User: The target is head-tail adaptor protein from Herpetosiphon, and the binder is a 69-residue minibinder.
Target sequence: MMAIDAHFNHRCEVQRAETTQDDYNTDILTWKTHLTDVACRLVIKEERVQRTDDAERAVITTYALMVRAGTDIQHGDRIVNLVIDGVATTGGYRIDQIKPRRAASQRHITCTVEYFHDRS
Starting binder, the first incumbent: SDMEELARAILSRPNYRAFQELADMLAEIERLAAEAGGASAELQEEYEDIMDMMYDMLDDEMERRRQAQ

This is the structural model for those sequences.
Amino acid sequence: MMAIDAHFNHRCEVQRAETTQDDYNTDILTWKTHLTDVACRLVIKEERVQRTDDAERAVITTYALMVRAGTDIQHGDRIVNLVIDGVATTGGYRIDQIKPRRAASQRHITCTVEYFHDRS
Amino acid sequence: SDMEELARAILSRPNYRAFQELADMLAEIERLAAEAGGASAELQEEYEDIMDMMYDMLDDEMERRRQAQ
Repeated sequence: MMAIDAHFNHRCEVQRAETTQDDYNTDILTWKTHLTDVACRLVIKEERVQRTDDAERAVITTYALMVRAGTDIQHGDRIVNLVIDGVATTGGYRIDQIKPRRAASQRHITCTVEYFHDRS
Repeated sequence: SDMEELARAILSRPNYRAFQELADMLAEIERLAAEAGGASAELQEEYEDIMDMMYDMLDDEMERRRQAQ
């Protein structure tokens, strides 16, 4: 029986925030590369189509990111440079919840993530 | 019939073994739940992870078929 992480065929970079101060004691948030070339799988958990009162449609998409057990990630980390099928994507995903899966014989980590644009 | 066509496409592709492996994992989780007298929240969440992967792989296969026509 193959492990679930044998199907983690996406690749990503994990960034972690570091806070430093400039010469004027102003906080500077700097995103540092924490991990590179991380085996992962981004999946859609839910898509909802809502029709508003003014007849507009909104699509709300919820994502999860799965990584191998032992991957060093934490709440607040950013996922960037995600590659799917050899194609680089834009934007990124903020790690919200980190849920180690340990009940079955195969272990992995599932994260809830929030998409963000690469510009802001 | 659209689902039947998709199922046939999956079974004829080189990656159908991945679906079989994921289905075996679902069966393992079902056995664990039966042994415990029901599915815990943790087992249910692991089951949902595997289902999400299977749906994602189906979506990938549908996209590949559109590109290969």
Structures and outcomes here all come from computation; no assay has tested them. What happens with E21V, L22V and L32F, all on the binder's helix 2?

Model: The variant is predicted to bind much more weakly, so the incumbent stays. In the incumbent, E21 lies against the target's M2 and hydrogen-bonds to H7, L22 rests on H7, and L32 covers A104. The model finds no trustworthy placement for the variant, so the new contacts can't be read. Valine is shorter than either residue it replaces on this face, which may leave M2 and H7 poorly covered, but the three mutations aren't separated.

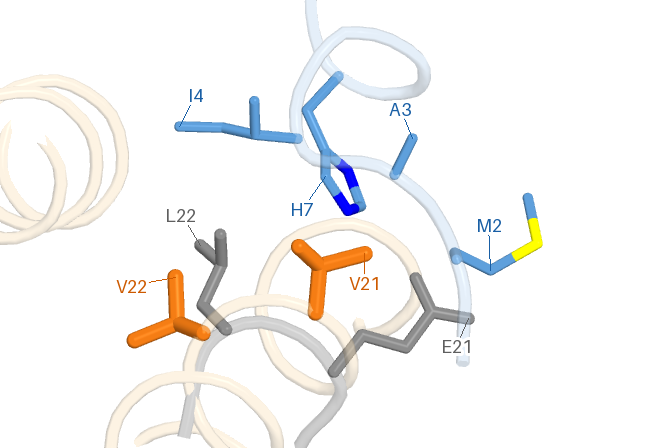
Close-up of E21V and L22V, the variant laid onto the earlier design's pose, with target residues M2, A3, I4 and H7; old side chains are gray, new ones orange and the target's residues blue. Only one of the repeated predictions is pictured each time, with dashes for its possible hydrogen bonds; some don't hold up in repeat predictions, and the text doesn't count them.

User: What about A18G on helix 2 with E46H and D52L on helix 3?

Model: Predicted affinity is far lower, and the incumbent is unchanged. A18 only grazes the target's H7. E46 does more: it lies along R101 and A104, and its side chain hydrogen-bonds to the backbone of A103 and A104. D52 forms a salt bridge with K45 and sits against V43. The variant's interface is unresolved. Histidine lacks glutamate's firm negative charge, a possible handicap beside R101, though the blame can't be assigned within the trio.

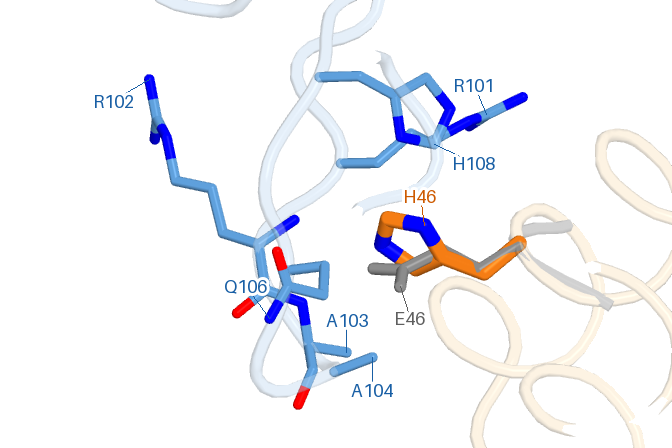
Close-up of E46H, the variant laid onto the earlier design's pose, with target residues R101, R102, A103, A104, Q106 and H108.

User: And M25Y on helix 2, with E42Y and D49Q on helix 3?

Model: This variant comes out far behind in the prediction; the incumbent holds. M25 nestles against the target's M2, A3 and I4, while E42 merely skims A103. D49 is the busiest of the three, with a salt bridge to R101, hydrogen bonds to H108 and T110, and contact with M66. No reliable new pose emerges. Glutamine is neutral and can't keep that salt bridge, which may contribute to the loss.

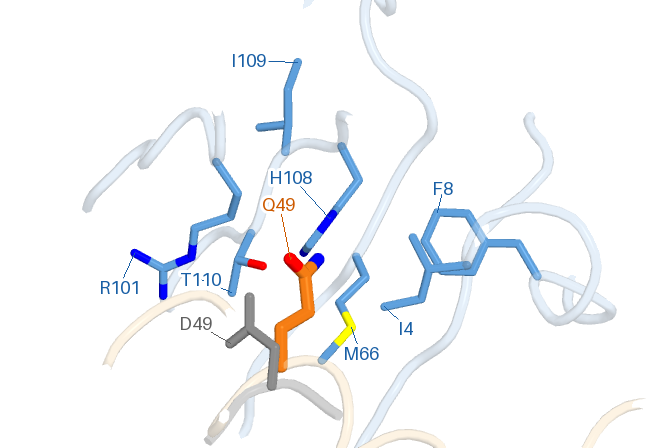
Close-up of D49Q, the variant laid onto the earlier design's pose, with target residues I4, F8, M66, R101, H108, I109 and T110.

User: How do E21W and E28Y on helix 2 fare together with M57Q on helix 3?

Model: The variant is predicted to weaken binding, and the incumbent remains. E21 has its contact with the target's M2 and its hydrogen bond to H7; E28 and M57 are peripheral, just reaching S105 and R41. Where the new side chains end up is uncertain. Tryptophan's bulk may not fit where E21 sits, but with three mutations at once that is only a guess.

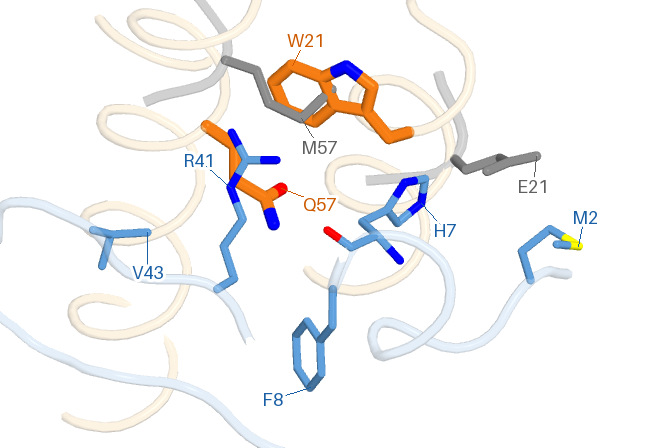
Close-up of E21W and M57Q, the variant laid onto the earlier design's pose, with target residues M2, H7, F8, R41 and V43.

User: What does R64G do by itself, near the end of helix 3?

Model: It is predicted to bind more weakly than the incumbent, which is kept. R64 has only a light contact with the target's D85, and G64 has no lasting contact at all. Further off, L22 also loses its hold on H7. Because this is a single mutation, the predicted loss belongs to it. A likely reason is that glycine removes a positive charge near an acidic target residue.

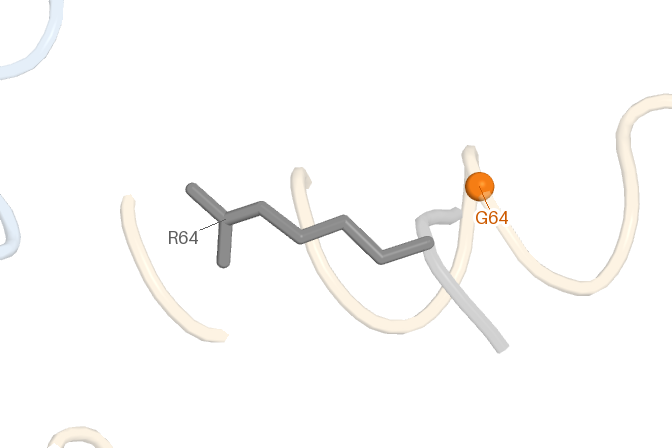
Close-up of R64G, the old binder laid onto the new pose; no target residue is close enough to be drawn.

User: Next, E21K on helix 2 with E42Q and E46Y on helix 3?

Model: Predicted affinity drops heavily, leaving the incumbent in place. The mutations replace E21's contacts with the target's M2 and H7, E42's faint touch on A103, and E46's hydrogen bonds to the backbone of A103 and A104. The variant's own contacts can't be trusted. Tyrosine is bulkier than glutamate and uncharged, so it may suit the ground beside R101 badly. K21 can't be judged in this company.

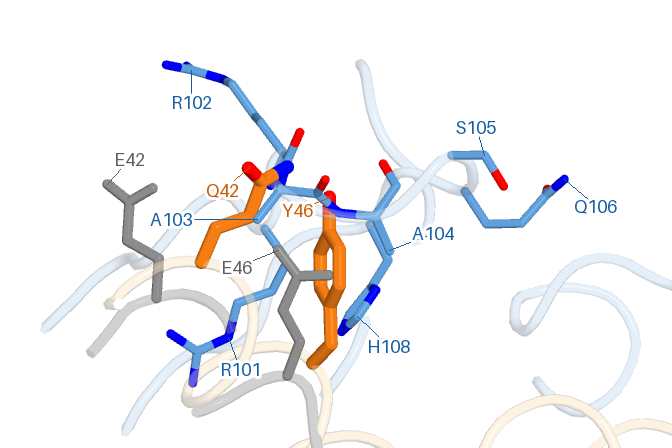
Close-up of E46Y and E42Q, the variant laid onto the earlier design's pose, with target residues R101, R102, A103, A104, S105, Q106 and H108.

User: And E21D, L22Q and E42K?

Model: The variant is predicted to bind far more weakly, so nothing is carried forward. On helix 2, E21 and L22 both engage the target's H7, and E21 also covers M2; on helix 3, E42 is a bystander near A103. Again the model is unsure of the new interface. One plausible problem is polar glutamine standing in for greasy leucine against H7, though neither neighboring change is ruled out.

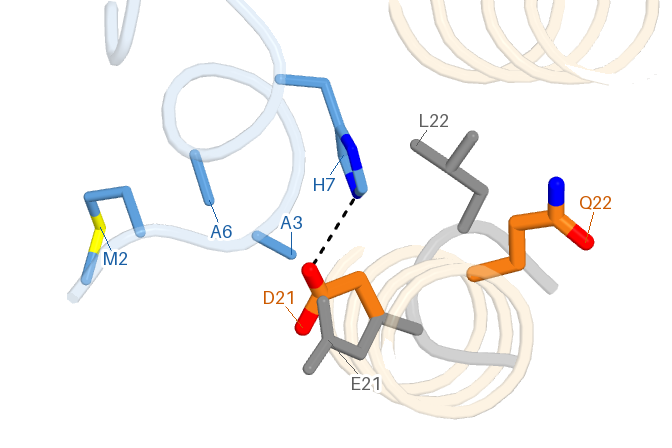
Close-up of E21D and L22Q, with target residues M2, A3, A6 and H7.

User: What about I29H on helix 2 with E46M and R64D on helix 3?

Model: It comes out behind in the prediction, and the incumbent stands. I29 just reaches the target's A104, E46 holds the A103 and A104 backbone and lies against R101, and R64 hovers by D85. The replacement contacts are not resolved. D64 would put a negative charge near the target's own negative D85, which could repel, but the variant doesn't isolate that effect.

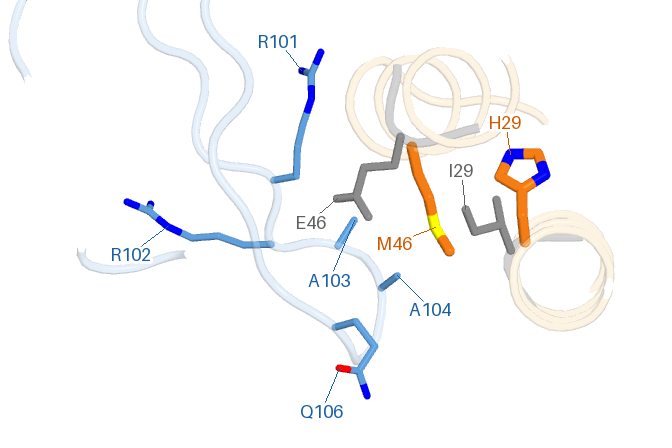
Close-up of E46M and I29H, the variant laid onto the earlier design's pose, with target residues R101, R102, A103, A104 and Q106.

User: And E45D, D52L and M53V, all on helix 3?

Model: The variant is predicted to strengthen binding greatly and becomes the incumbent, carrying D45, L52 and V53. D45 preserves E45's salt bridge and contact with the target's R101. L52 gives up D52's salt bridge to K45 but lies across V43, K45 and M66. V53 keeps I4, R41 and M66 while letting go of H7 and F8, and E21 loses its hydrogen bond to H7. Leucine's greasy side chain probably suits V43 and M66, though the gain belongs to the trio as a whole.

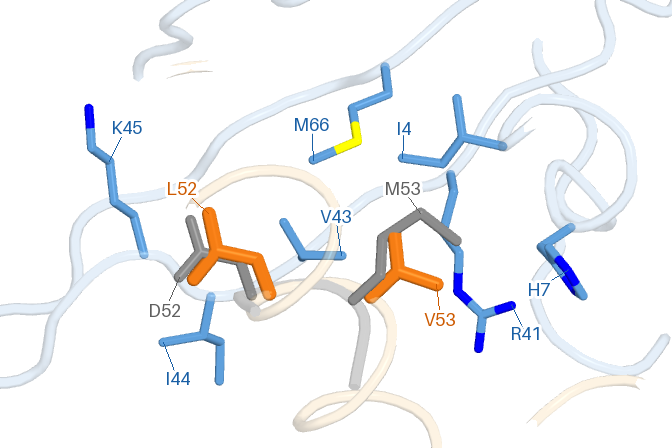
Close-up of M53V and D52L, with target residues I4, H7, R41, V43, I44, K45 and M66.

User: On that incumbent, what do E46Q, D49E and D56E do along helix 3?

Model: Predicted affinity is much lower, and the incumbent keeps its place. There, E46 hydrogen-bonds to the backbone of the target's R102, A103 and A104. D49 pairs with R101 and hydrogen-bonds to H108 and T110, while D56 pairs with R41 and rests on V43. The variant gives no dependable pose. D49E and D56E keep the charge but add length, which may crowd these contacts; the effect of each is hidden in the combination.

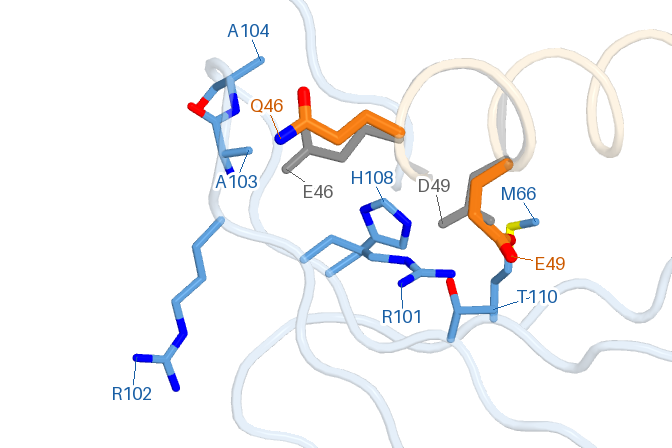
Close-up of D49E and E46Q, the variant laid onto the earlier design's pose, with target residues M66, R101, R102, A103, A104, H108 and T110.

User: How about L22I on helix 2 with L43A and M57V on helix 3?

Model: This one is predicted to weaken binding severely; the incumbent stays. I22 loses the target's H7 and A43 loses A103. V57 does better than M57, meeting H7 and R41 where methionine only skimmed R41. Y47 and I50 pick up A103, and I50 also Q106, but M25 leaves A3 and I4, and D45 no longer rests against R101. Isoleucine's branched shape may not fill leucine's place, though the mutations are not tested apart.

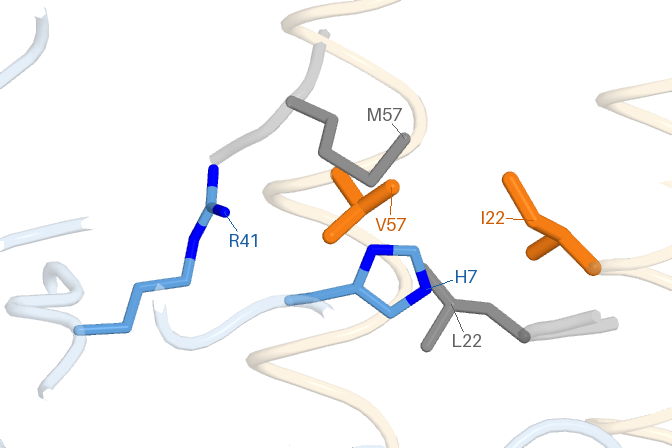
Close-up of M57V and L22I, with target residues H7 and R41.

User: And A18F and E21W on helix 2 with E46R on helix 3?

Model: It falls far behind in the prediction, so the incumbent is retained. The aromatic pair does find the target: F18 covers M2, I4, A6 and H7, and W21 covers M2, A3 and I4. But the binder shifts, L22 leaves H7, and M25 leaves A3 and I4. R46 now lies against R107, while A41 and Q44 gain contact with R102. Positive R46 beside positive R107 is probably unfavorable, although the bulky residues may matter as much.

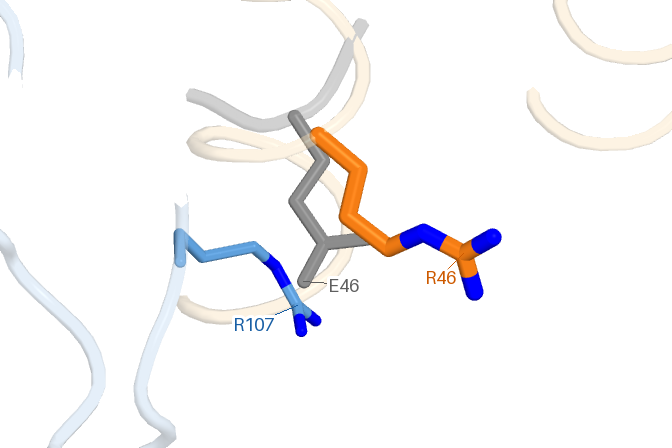
Close-up of E46R, the old binder laid onto the new pose, with target residue R107.

User: What about D24R on helix 2 with V53D and R64G on helix 3?

Model: The variant is predicted to bind far more weakly, and the incumbent is untouched. D24 has no lasting contact with the target and R64 only a light one with D85, whereas V53 sits against I4, R41 and M66. The new arrangement is too uncertain to read. A charged aspartate is a poor match for greasy I4 and M66, so V53D is a reasonable suspect, but not a proven one.

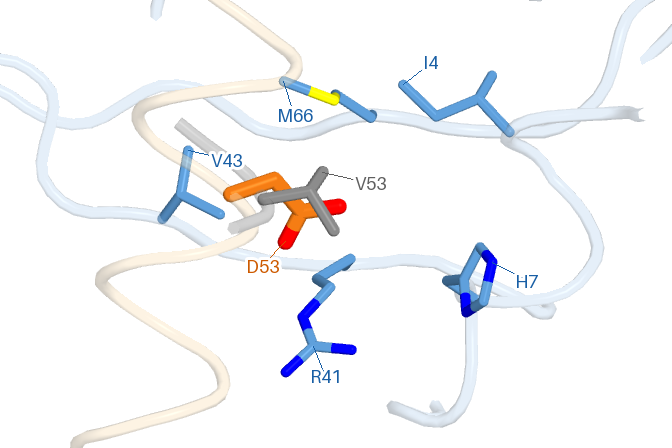
Close-up of V53D, the variant laid onto the earlier design's pose, with target residues I4, H7, R41, V43 and M66.

User: And E21R alone, on helix 2?

Model: Predicted affinity is higher, and R21 joins the incumbent. E21 had come to do little more than brush the target's M2 and H7; R21 settles firmly against M2. Elsewhere, E46 gains contact with Q106 and V53 with H7. Arginine's longer side chain probably covers M2 better. With only one mutation made, the predicted gain is its own.

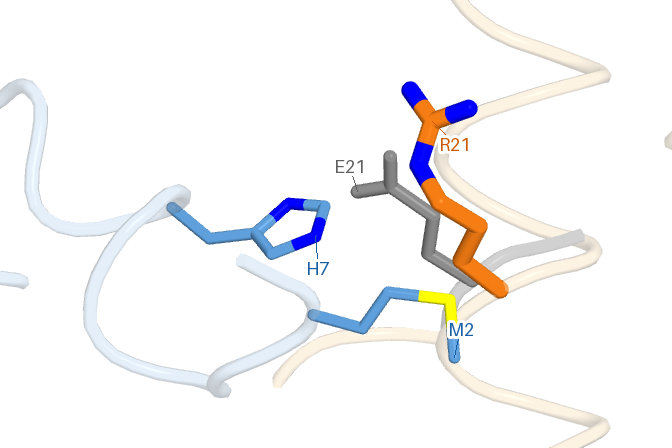
Close-up of E21R, with target residues M2 and H7.

User: With R21 in place, what does E46L do on helix 3?

Model: It is predicted to weaken binding drastically, so E46 stays in the incumbent. That glutamate lies against the target's R101, A103, A104 and Q106 and hydrogen-bonds to the backbone of A103 and A104. L46 has no clear placement. Leucine can neither form those hydrogen bonds nor offer a negative charge, which probably explains much of the loss, and here no other mutation clouds the result.

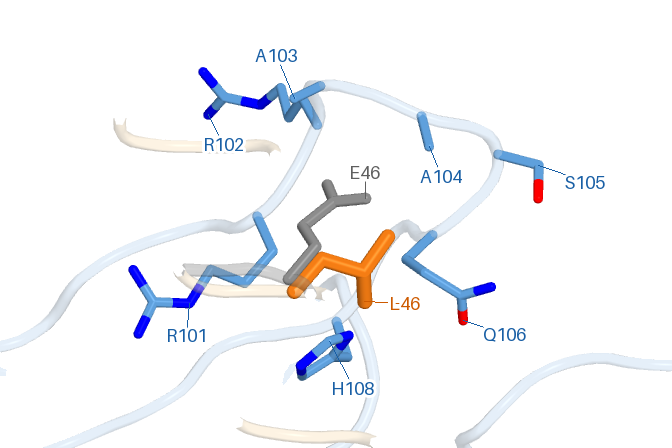
Close-up of E46L, the variant laid onto the earlier design's pose, with target residues R101, R102, A103, A104, S105, Q106 and H108.

User: And V53A, also on helix 3?

Model: The variant comes out far behind in the prediction, and the incumbent keeps V53. Valine touches the target's I4, H7, R41 and M66. A53 manages only slight contact with V43 and I44, in a different binding pose. Alanine is probably too small to hold this greasy spot, and the single mutation ties the predicted loss to position 53.

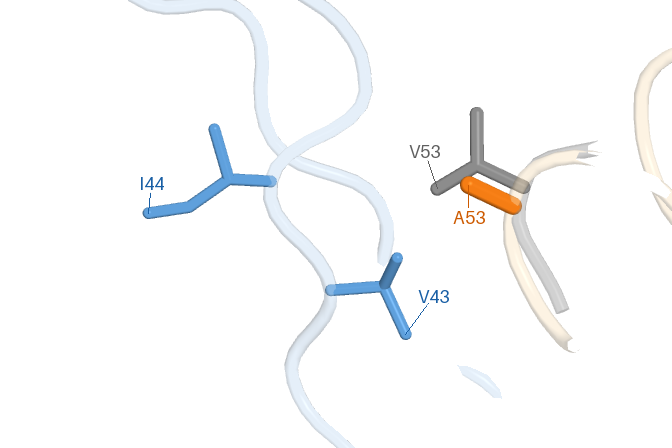
Close-up of V53A, the old binder laid onto the new pose, with target residues V43 and I44.

User: What does L22S do on helix 2?

Model: Predicted affinity is far lower, and L22 is kept. S22 makes a hydrogen bond to the target's H7 in place of leucine's packing, while E46 loses Q106 and V53 loses R41. Serine is small and polar, so it likely covers H7 too thinly for the new hydrogen bond to compensate.

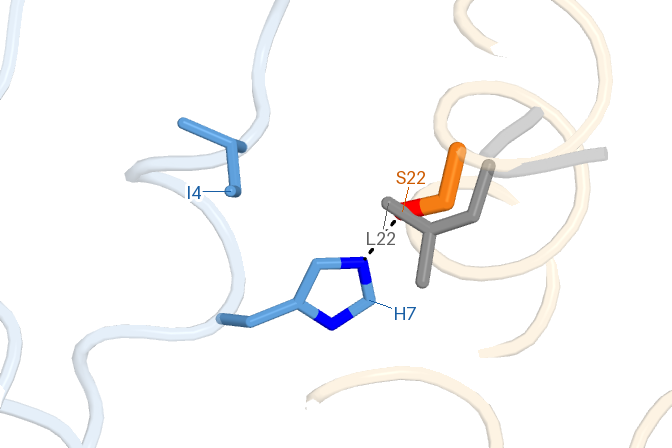
Close-up of L22S, with target residues I4 and H7.

User: And E42D, at the start of helix 3?

Model: It is predicted to bind about as tightly as the incumbent, which therefore stays as it is, with E42. Either residue merely brushes the target's A103. Aspartate carries the same charge on a slightly shorter side chain, so little change is unsurprising at such a marginal contact.

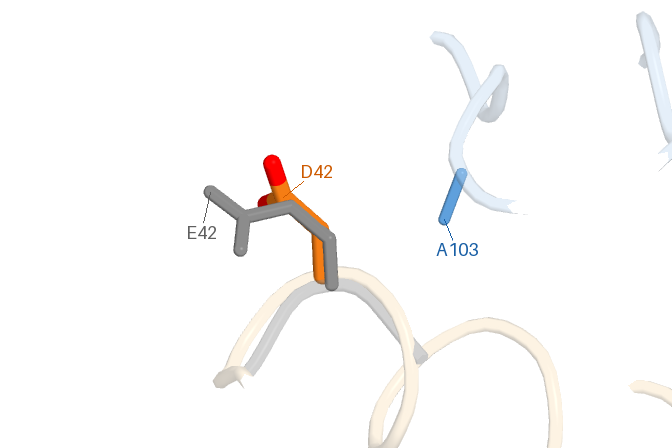
Close-up of E42D, with target residue A103.

User: What if E42D comes with D56S and Q67R, all on helix 3?

Model: The variant is predicted to bind more tightly and replaces the incumbent. S56 exchanges D56's salt bridge with the target's R41 for a hydrogen bond and keeps its contact with V43. R67 lies against V87, where Q67 had no steady partner; its greater length may be what lets it reach. D42 still only brushes the target, at R102 and A103. D60 gains a hydrogen bond to H10, but L43 leaves A103 and E46 loses its backbone hydrogen bonds there and at A104. E42D alone changes nothing, so the gain likely needs D56S, Q67R or the combination.

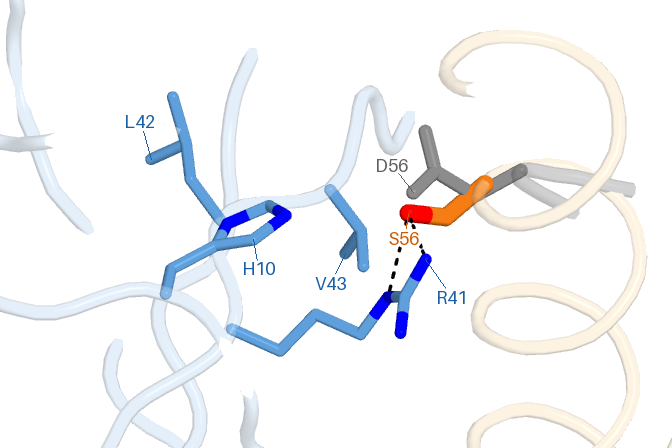
Close-up of D56S, with target residues H10, R41, L42 and V43.

User: Which design is best overall?

Model: That last one. It carries E21R, E42D, E45D, D52L, M53V, D56S and Q67R, and is predicted to bind far more tightly than the starting design.
Final sequence: SDMEELARAILSRPNYRAFQRLADMLAEIERLAAEAGGASADLQDEYEDIMLVMYSMLDDEMERRRRAQ

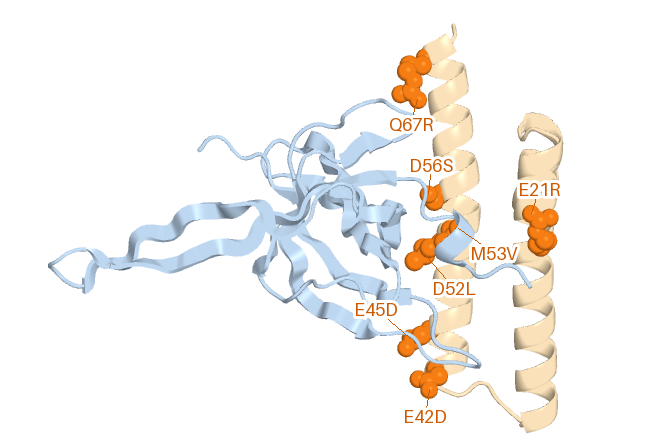
The whole final complex, with the target pale blue, the binder pale orange, and the side chains that differ from the start shown as orange spheres.

User: So what does this target want from a binder?

Model: The predictions favor a greasy center with well-placed charges around it. On helix 2, position 22 wants leucine against the target's H7: serine alone is predicted to be costly, and valine, glutamine and isoleucine all sit in losing combinations. Position 21 favors arginine over M2; lysine there is never tested alone.

On helix 3, position 53 needs a compact greasy residue near I4, H7 and M66. Valine serves, alanine is too small, and aspartate appears only in a losing combination. L52 suits V43 and M66, though it wins as part of a trio and also appears in a losing one.

Acids belong opposite the target's R101. D45 and D49 both pair with it, and D49 also hydrogen-bonds to H108 and T110; glutamine and glutamate at 49 fail only in company. Keep glutamate at 46: leucine alone is predicted to be harmful, and no other replacement appears in a winning variant, even though the final design does without E46's backbone hydrogen bonds.

Toward the far end of helix 3, S56 and D60 both engage R41, and D60 also reaches H10. R64 pairs with D85, so avoid glycine there and be wary of aspartate. R67 adds contact with V87, though its separate value is unknown. Position 42 is forgiving between glutamate and aspartate. Above all, avoid shrinking the greasy contacts at 22 and 53, or placing positive charge at 46, near the target's arginines.